Interviewer: A phenylalanine on one strand of our target, a bacterial polyketide cyclase, offers its ring to a helical minibinder of 65 residues.

The target reads: MAHARETVDGTKSQQEAFDYLADFSNTAHWDPGIVRAEKLTDGPIGVGTQFRVEANFMGRTTPLVYVMTAYEPPSRFVVSGENSTVTSLDEITVEAVGDGSRVTYDAELTLKGAAKLFDPLLGLAFGRIADKAIAGLRKALNP

The starting binder reads: MSAILAVFFEELSEEAKRTNEKIVKEFVERFRKDYPEHAEQIDDEELLSEALKYLRKFLREKRKQ

Here is the predicted structure of the unmutated complex.
Amino acid sequence: MAHARETVDGTKSQQEAFDYLADFSNTAHWDPGIVRAEKLTDGPIGVGTQFRVEANFMGRTTPLVYVMTAYEPPSRFVVSGENSTVTSLDEITVEAVGDGSRVTYDAELTLKGAAKLFDPLLGLAFGRIADKAIAGLRKALNP
Amino acid sequence: MSAILAVFFEELSEEAKRTNEKIVKEFVERFRKDYPEHAEQIDDEELLSEALKYLRKFLREKRKQ
Repeated sequence: MAHARETVDGTKSQQEAFDYLADFSNTAHWDPGIVRAEKLTDGPIGVGTQFRVEANFMGRTTPLVYVMTAYEPPSRFVVSGENSTVTSLDEITVEAVGDGSRVTYDAELTLKGAAKLFDPLLGLAFGRIADKAIAGLRKALNP
Repeated sequence: MSAILAVFFEELSEEAKRTNEKIVKEFVERFRKDYPEHAEQIDDEELLSEALKYLRKFLREKRKQ
């Protein structure tokens, strides 16, 4: 398992930052590791909303389906992703700071089954990938 | 945040299906030992691809032994 928790200040208001990030299809616009993201479920965003998120690695594209498991506008949401190899858990909180906002992004990745043997490699790589995603988040929150 | 790692570990897991737990543990130990201290100068996707190539090479060498 690997875990990162980072806080980013931005110029978007609490409501604007929350709405932007809770639409998890927007990850394709700010997370450099994501090539495509789309909302799978109809209706307003809330608990049970699903998003398909795709990354490319060496010409391979594998989708990860995220499910929103907590939705507490304008301050907090949680999405959980899973495939046969990994479980991903992302908690995002947003607080108002003056006219802007402070976003805390808490990300966790867990390897499943036999893939757990690769945990030491996960430990080496996760921080680097998380740092790049946070840099993208900072830019998106400070347009 | 972690979708590229999901693809990477899926690829590693597919390669590992062609061998056993002991050999996978040996690979992990060897890769950690050989991991360059200055890997920060390498692009993240390049680092992941080199790790996968290293595993493939390691498995080929084990089949010769």

What kind of evidence do we have?

Designer: Every structure here, and every verdict on whether a substitution strengthens, weakens or maintains binding, is computed rather than measured. Each design is compared with the template, the best design so far.

Interviewer: What happens with Met1Trp and Leu52Ala?

Designer: The design is far less likely to bind, by the model, and has no reliable placement. The binder's terminal Met1 nestles among target Tyr105, Ala107, Ala130, Ala133 and Ile134, perhaps too tightly for tryptophan. Leu52, in the third helix, only grazes the target, but may share the blame.

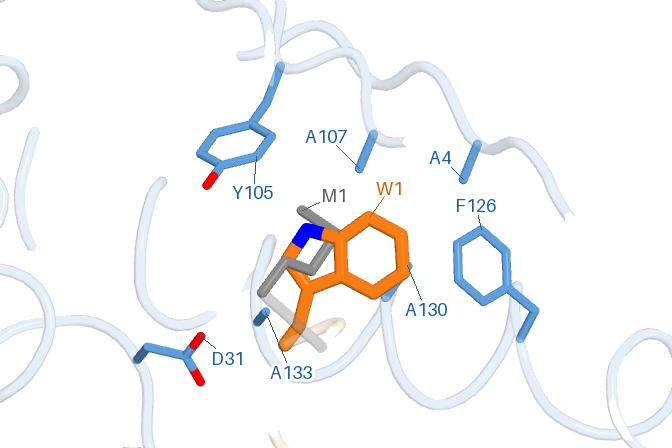
Met1Trp near target Tyr105, Ala107 and Ala133, with the old side chain gray, the new one orange and target residues blue. These views use one predicted model apiece and draw its polar contacts as dashes; the text counts only contacts that most of the models share.

Interviewer: And Met1Pro with Leu48Met?

Designer: This comes out behind in the prediction. Proline touches target Ile129, Ala130 and Ala133 but misses Tyr105, Ala107 and Ile134, suggesting it is too short. Met48, in the third helix, keeps leucine's contact with target Phe57, that strand phenylalanine.

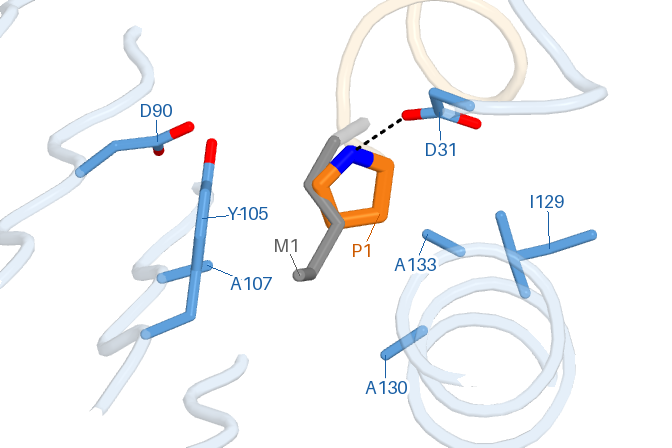
Met1Pro with target Tyr105, Ala107, Ile129, Ala130 and Ala133.

Interviewer: Leu12Lys with Glu40Asp?

Designer: The pair is expected to hurt badly, and the model finds no dependable arrangement. Leu12, in the first helix, rests against target Phe118, where a charge is plausibly unwelcome. Glu40, in the second helix, only brushes target Arg128.

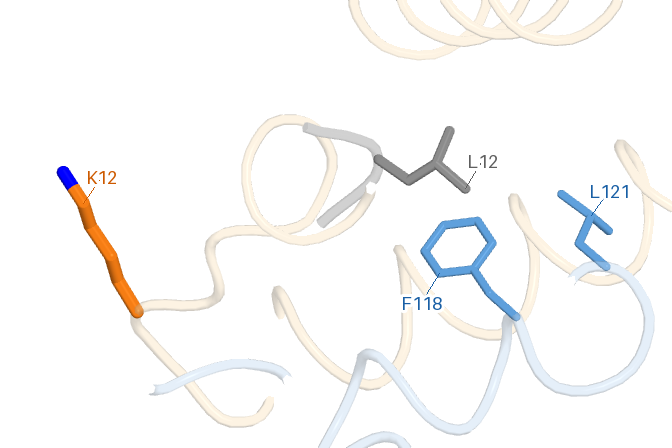
Leu12Lys, overlaid on the template's pose, with target Phe118 and Leu121.

Interviewer: What about Glu11Asp with Leu52Ala?

Designer: It falls far behind in the prediction, with its placement uncertain. Glu11, in the first helix, forms a salt bridge with target Arg60 that shorter aspartate might not manage. But Leu52Ala has now featured in two poor designs, so it is also suspect.

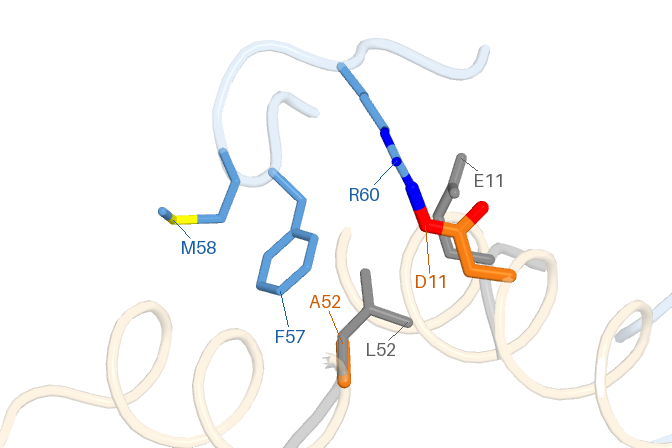
Glu11Asp and Leu52Ala with target Phe57, Met58 and Arg60.

Interviewer: Leu5Met and Glu21Arg?

Designer: By the model, binding becomes much less likely. In the first helix, Met5 keeps leucine's contacts with target Leu109, Phe126 and Ile129 and adds Ala125. In the second, Arg21 still meets target Leu117. Binder Phe9 and Phe27 lose target Leu121, but the contacts hardly explain so large a drop.

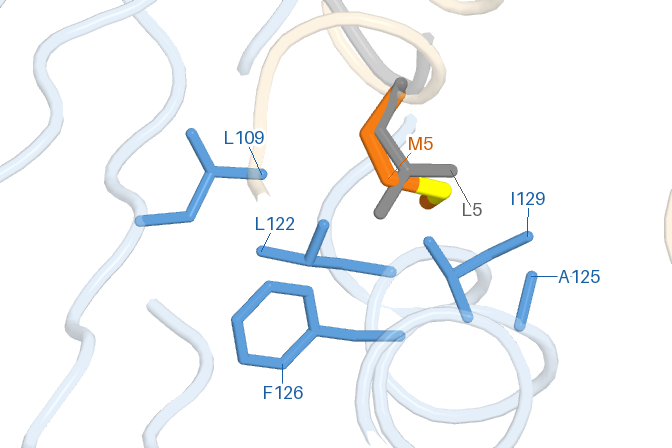
Leu5Met with target Leu109, Leu122, Ala125, Phe126 and Ile129.

Interviewer: How do Phe8Trp and Phe9Ile fare?

Designer: They come out ahead in the prediction and become part of the template. Both sit in the first helix. Trp8 retains target Phe57 and extends to Leu121 and Ala125. Ile9 keeps target Leu111, exchanging Phe118, Leu121 and Leu122 for Val86. The larger ring may bridge strand and helix while its smaller neighbour makes room, though neither can be credited alone.

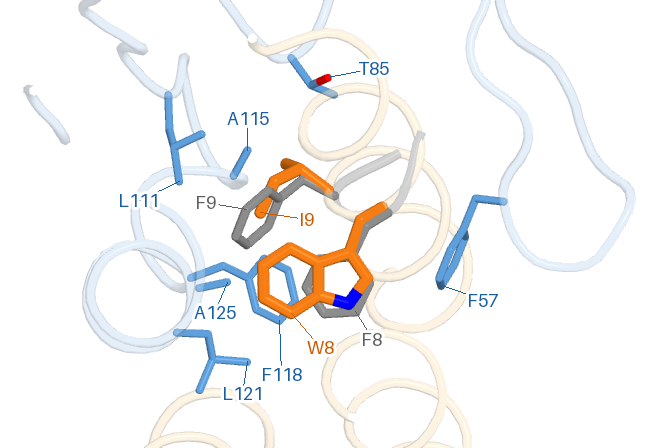
Phe8Trp and Phe9Ile with target Phe57, Leu111, Phe118, Leu121 and Ala125.

Interviewer: Leu5Arg with Glu21Ile?

Designer: Expect this to hurt greatly, says the model. Arg5 hydrogen-bonds to the backbone of target Leu122 and keeps Phe126, but loses Leu109 and Ile129. That bond probably cannot pay for putting a charge among nonpolar residues. Ile21 still touches target Leu117.

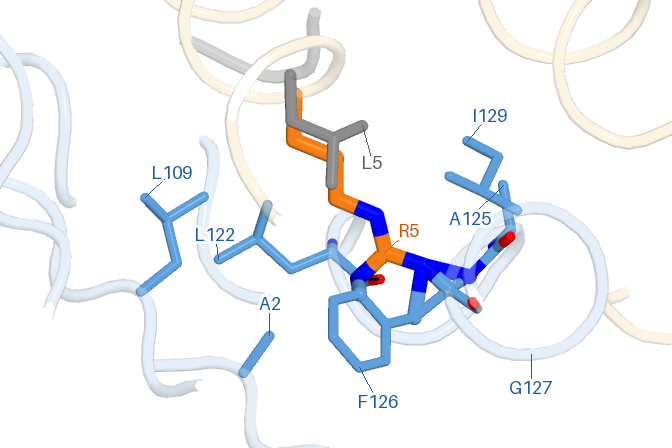
Leu5Arg with target Leu109, Leu122, Phe126 and Ile129.

Interviewer: Glu21Leu with Arg32Met?

Designer: This design is more likely to bind, by the model, and becomes the template. Leu21 keeps target Leu117. Further along the second helix, Met32 covers target Pro120, Leu121 and Leu124, where arginine reached only Pro120. Replacing charges with oily side chains plausibly suits this greasy helix, although each substitution's share is unknown.

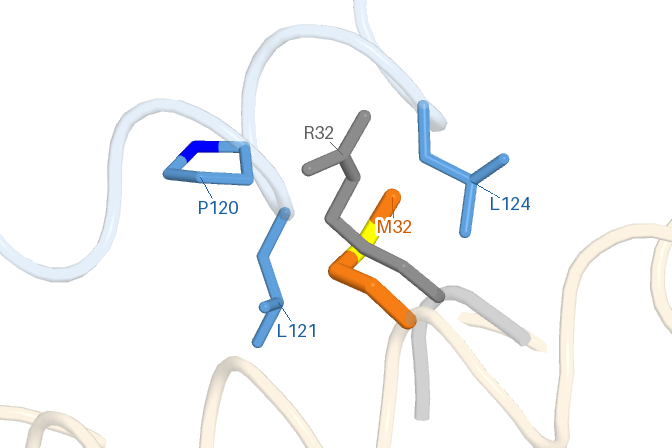
Arg32Met with target Pro120, Leu121 and Leu124.

Interviewer: Leu21Ala and Leu48Val?

Designer: The prediction puts them far behind. Ala21 scarcely reaches target Leu117. Val48 still meets target Phe57, but binder Glu11 and Leu52 lose that ring. Shortening both side chains may leave nonpolar surface uncovered.

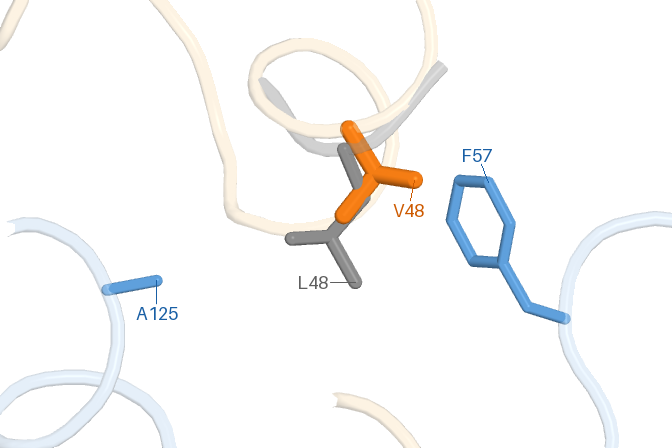
Leu48Val with target Phe57 and Ala125.

Interviewer: Glu11Gln with Leu55His?

Designer: Binding is much less likely, by the model. Gln11 stays beside target Arg60 but loses the salt bridge and the contact with Phe57. His55, like leucine, only skims target Phe118, though its polarity might disturb the binder's own packing.

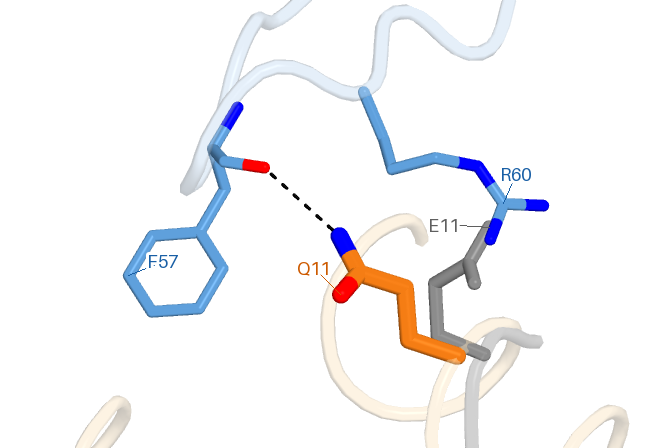
Glu11Gln with target Phe57 and Arg60.

Interviewer: Leu5Trp with Glu11Lys?

Designer: These are expected to hurt considerably. Trp5 adds target Leu109 and Ala125 to leucine's contacts, yet its bulk may shift the binder, whose Ser49 loses target Met58. Lys11 remains by target Arg60, without the salt bridge or the Phe57 contact.

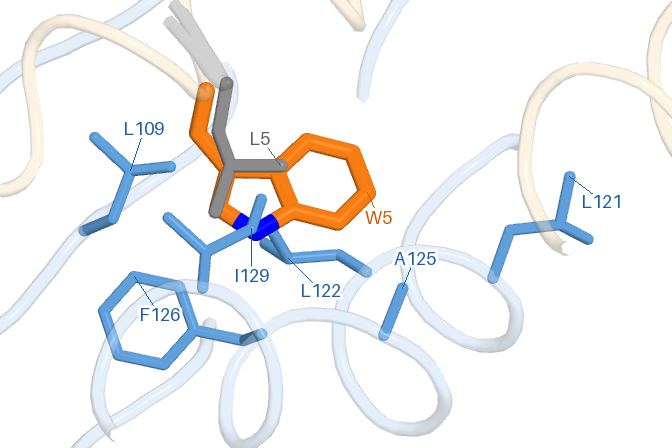
Leu5Trp with target Leu109, Leu122, Ala125, Phe126 and Ile129.

Interviewer: And Glu11Arg with Ser49Val?

Designer: The prediction is about level, so the template stays. Arg11 puts a like charge near target Arg60 but keeps Phe57, which glutamine and lysine lost. In the third helix, Val49 adds target Phe57 to serine's Met58 contact. Covering the ring may matter more than the salt bridge, or valine may be compensating.

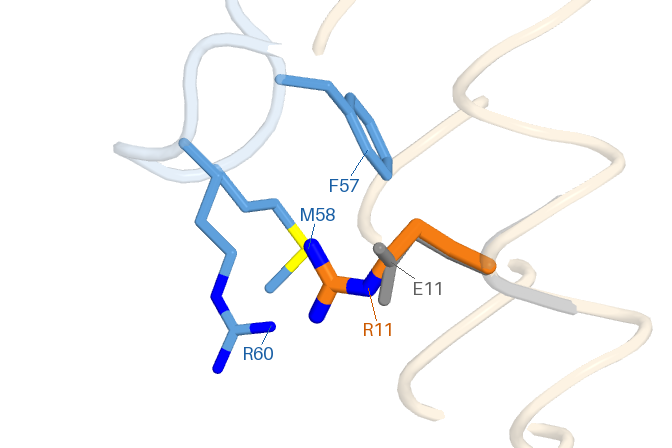
Glu11Arg with target Phe57, Met58 and Arg60.

Interviewer: Ala3Ser with Leu52Met?

Designer: Predicted binding is essentially unchanged, and neither is kept. In the first helix, where alanine hardly meets the target, Ser3 hydrogen-bonds to target Tyr66. Met52 keeps target Phe57 and adds Met58. These additions bring no evident net benefit.

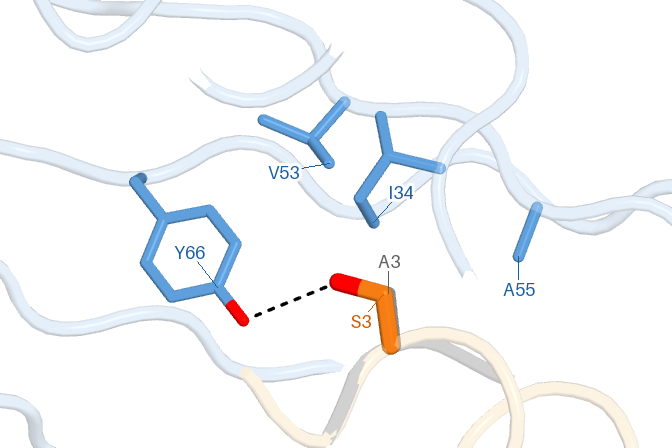
Ala3Ser with target Ile34, Val53, Ala55 and Tyr66.

Interviewer: Ile9Phe with Ala39Asp?

Designer: The design comes out far behind in the prediction. Phe9 regains target Phe118, Leu121 and Leu122 but leaves Val86, and binder Leu5 loses Leu122, suggesting crowding now that Trp8 is present. Asp39, in the second helix, keeps the backbone hydrogen bond to target Arg128 but loses alanine's contact with Leu124. Either could be responsible.

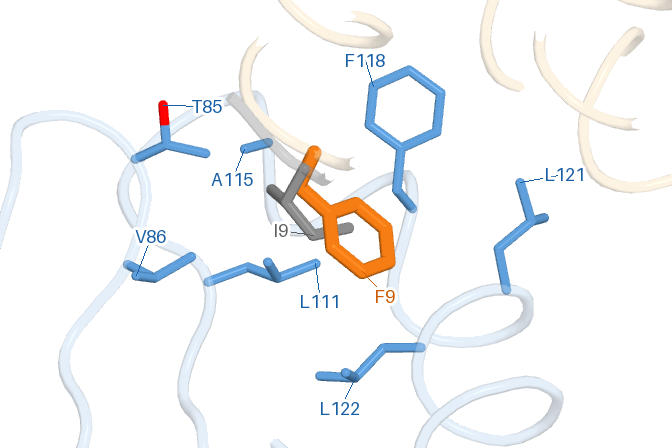
Ile9Phe with target Val86, Leu111, Phe118, Leu121 and Leu122.

Interviewer: Ala6Ser and Ile42Trp?

Designer: They are expected neither to help nor to hurt, leaving the template as it is. Ser6, in the first helix, turns a marginal contact into a hydrogen bond with target Asn83. Loop residue 42 of the binder bonds to target Arg128 through its backbone, which may explain why tryptophan is tolerated.

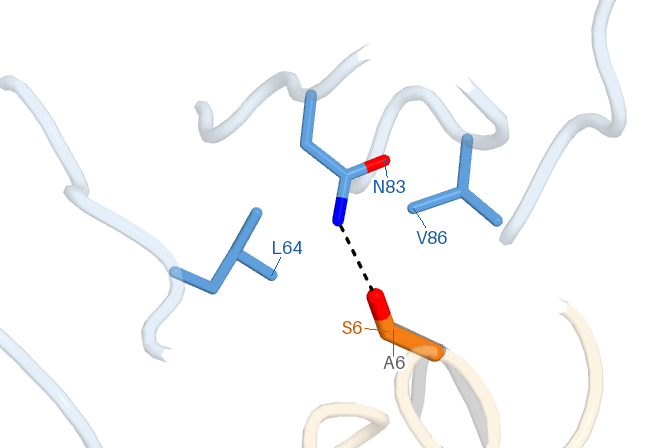
Ala6Ser with target Leu64, Asn83 and Val86.

Interviewer: Leu5Ser with Asp44Glu?

Designer: This is less likely to bind, by the model. Ser5 keeps only target Phe126, losing Leu122 and Ile129, and probably leaves a gap. In the third helix, Glu44 preserves the salt bridge with target Lys132 and adds Phe57 and Arg128, which may soften the loss.

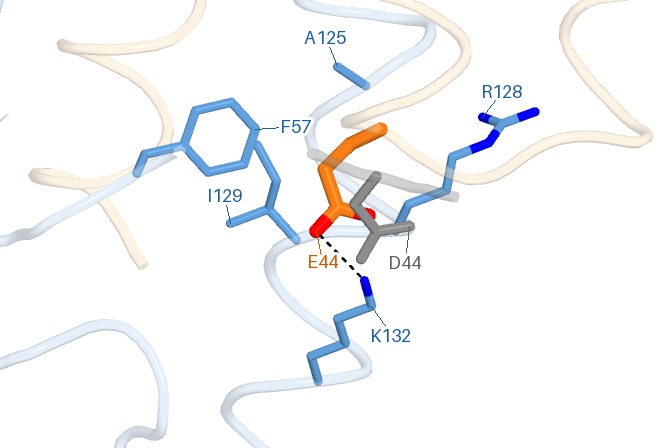
Asp44Glu with target Phe57, Arg128, Ile129 and Lys132.

Interviewer: Phe31Val with Leu52Phe?

Designer: A large setback is predicted. Val31, in the second helix, still touches target Leu121, while Phe52 keeps target Phe57 and adds Met58. The contacts do not explain it; disturbed packing between the binder's helices is one possibility.

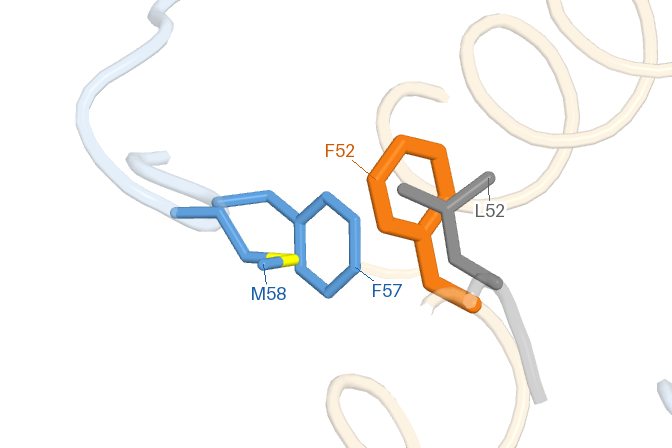
Leu52Phe with target Phe57 and Met58.

Interviewer: Leu5Phe with Ala6Ser?

Designer: It lands far behind in the prediction. Phe5 adds target Leu109 and Ala125, but binder Ser2 loses Leu109 and Asp44 loses its packing against target Lys132. Ser6 now rests against target Val86. Since serine was tolerated earlier, with a different partner, the bulky ring is the likelier cause.

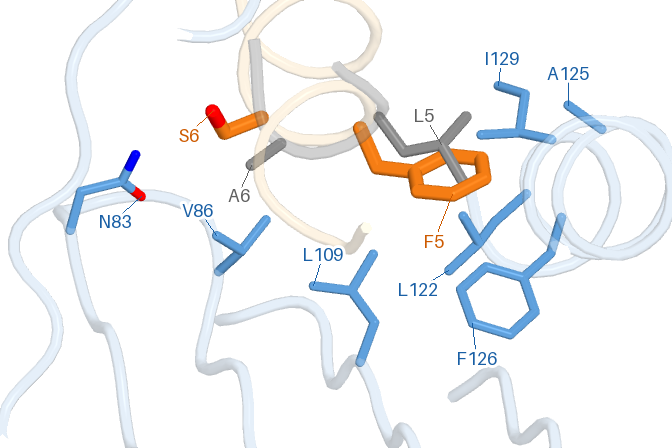
Leu5Phe and Ala6Ser with target Val86, Leu109, Leu122, Phe126 and Ile129.

Interviewer: Which design is best overall?

Designer: The template carrying Phe8Trp, Phe9Ile, Glu21Leu and Arg32Met. It comes out far ahead of the start in the prediction, with a confidently modelled interface.

Its sequence is: MSAILAVWIEELSEEAKRTNLKIVKEFVERFMKDYPEHAEQIDDEELLSEALKYLRKFLREKRKQ

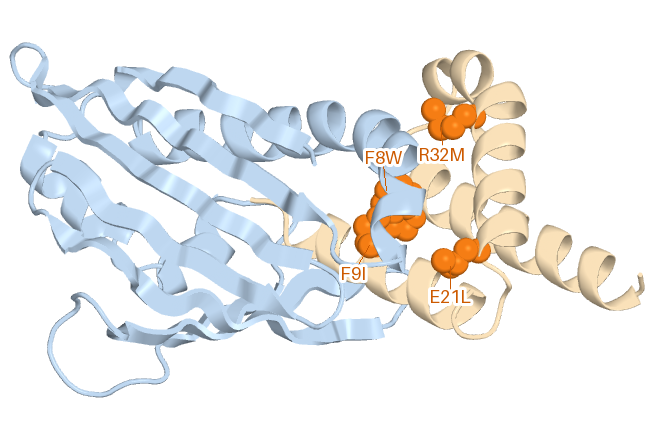
The final complex, with the target pale blue, the binder pale orange and side chains that differ from the start as orange spheres.

Interviewer: So what does this target want from a binder?

Designer: The predictions favor nonpolar side chains of well-matched size. On the binder, they favor long, flexible Met1 reaching target Tyr105, Leu5 against Phe126 and Ile129, and large Trp8 spanning Phe57 and Leu121 beside a smaller Ile9. Binder Leu12, Leu21 and Met32 cover the oily helix from target Leu117 to Leu124, while Leu48 and Leu52 flank target Phe57.

Among the polar contacts, binder Glu11 pairs with target Arg60, though its contact with Phe57 may count for more. Binder Asp44 pairs with target Lys132, and the backbone at binder positions 39 and 42 holds target Arg128.

The predictions discourage replacing Met1 or Leu5, putting charge against the nonpolar patches, and shrinking the side chains that cover them. Extra hydrogen bonds from binder positions 3 and 6 show no clear gain. Because the substitutions come in pairs, each preference for a single position remains an inference.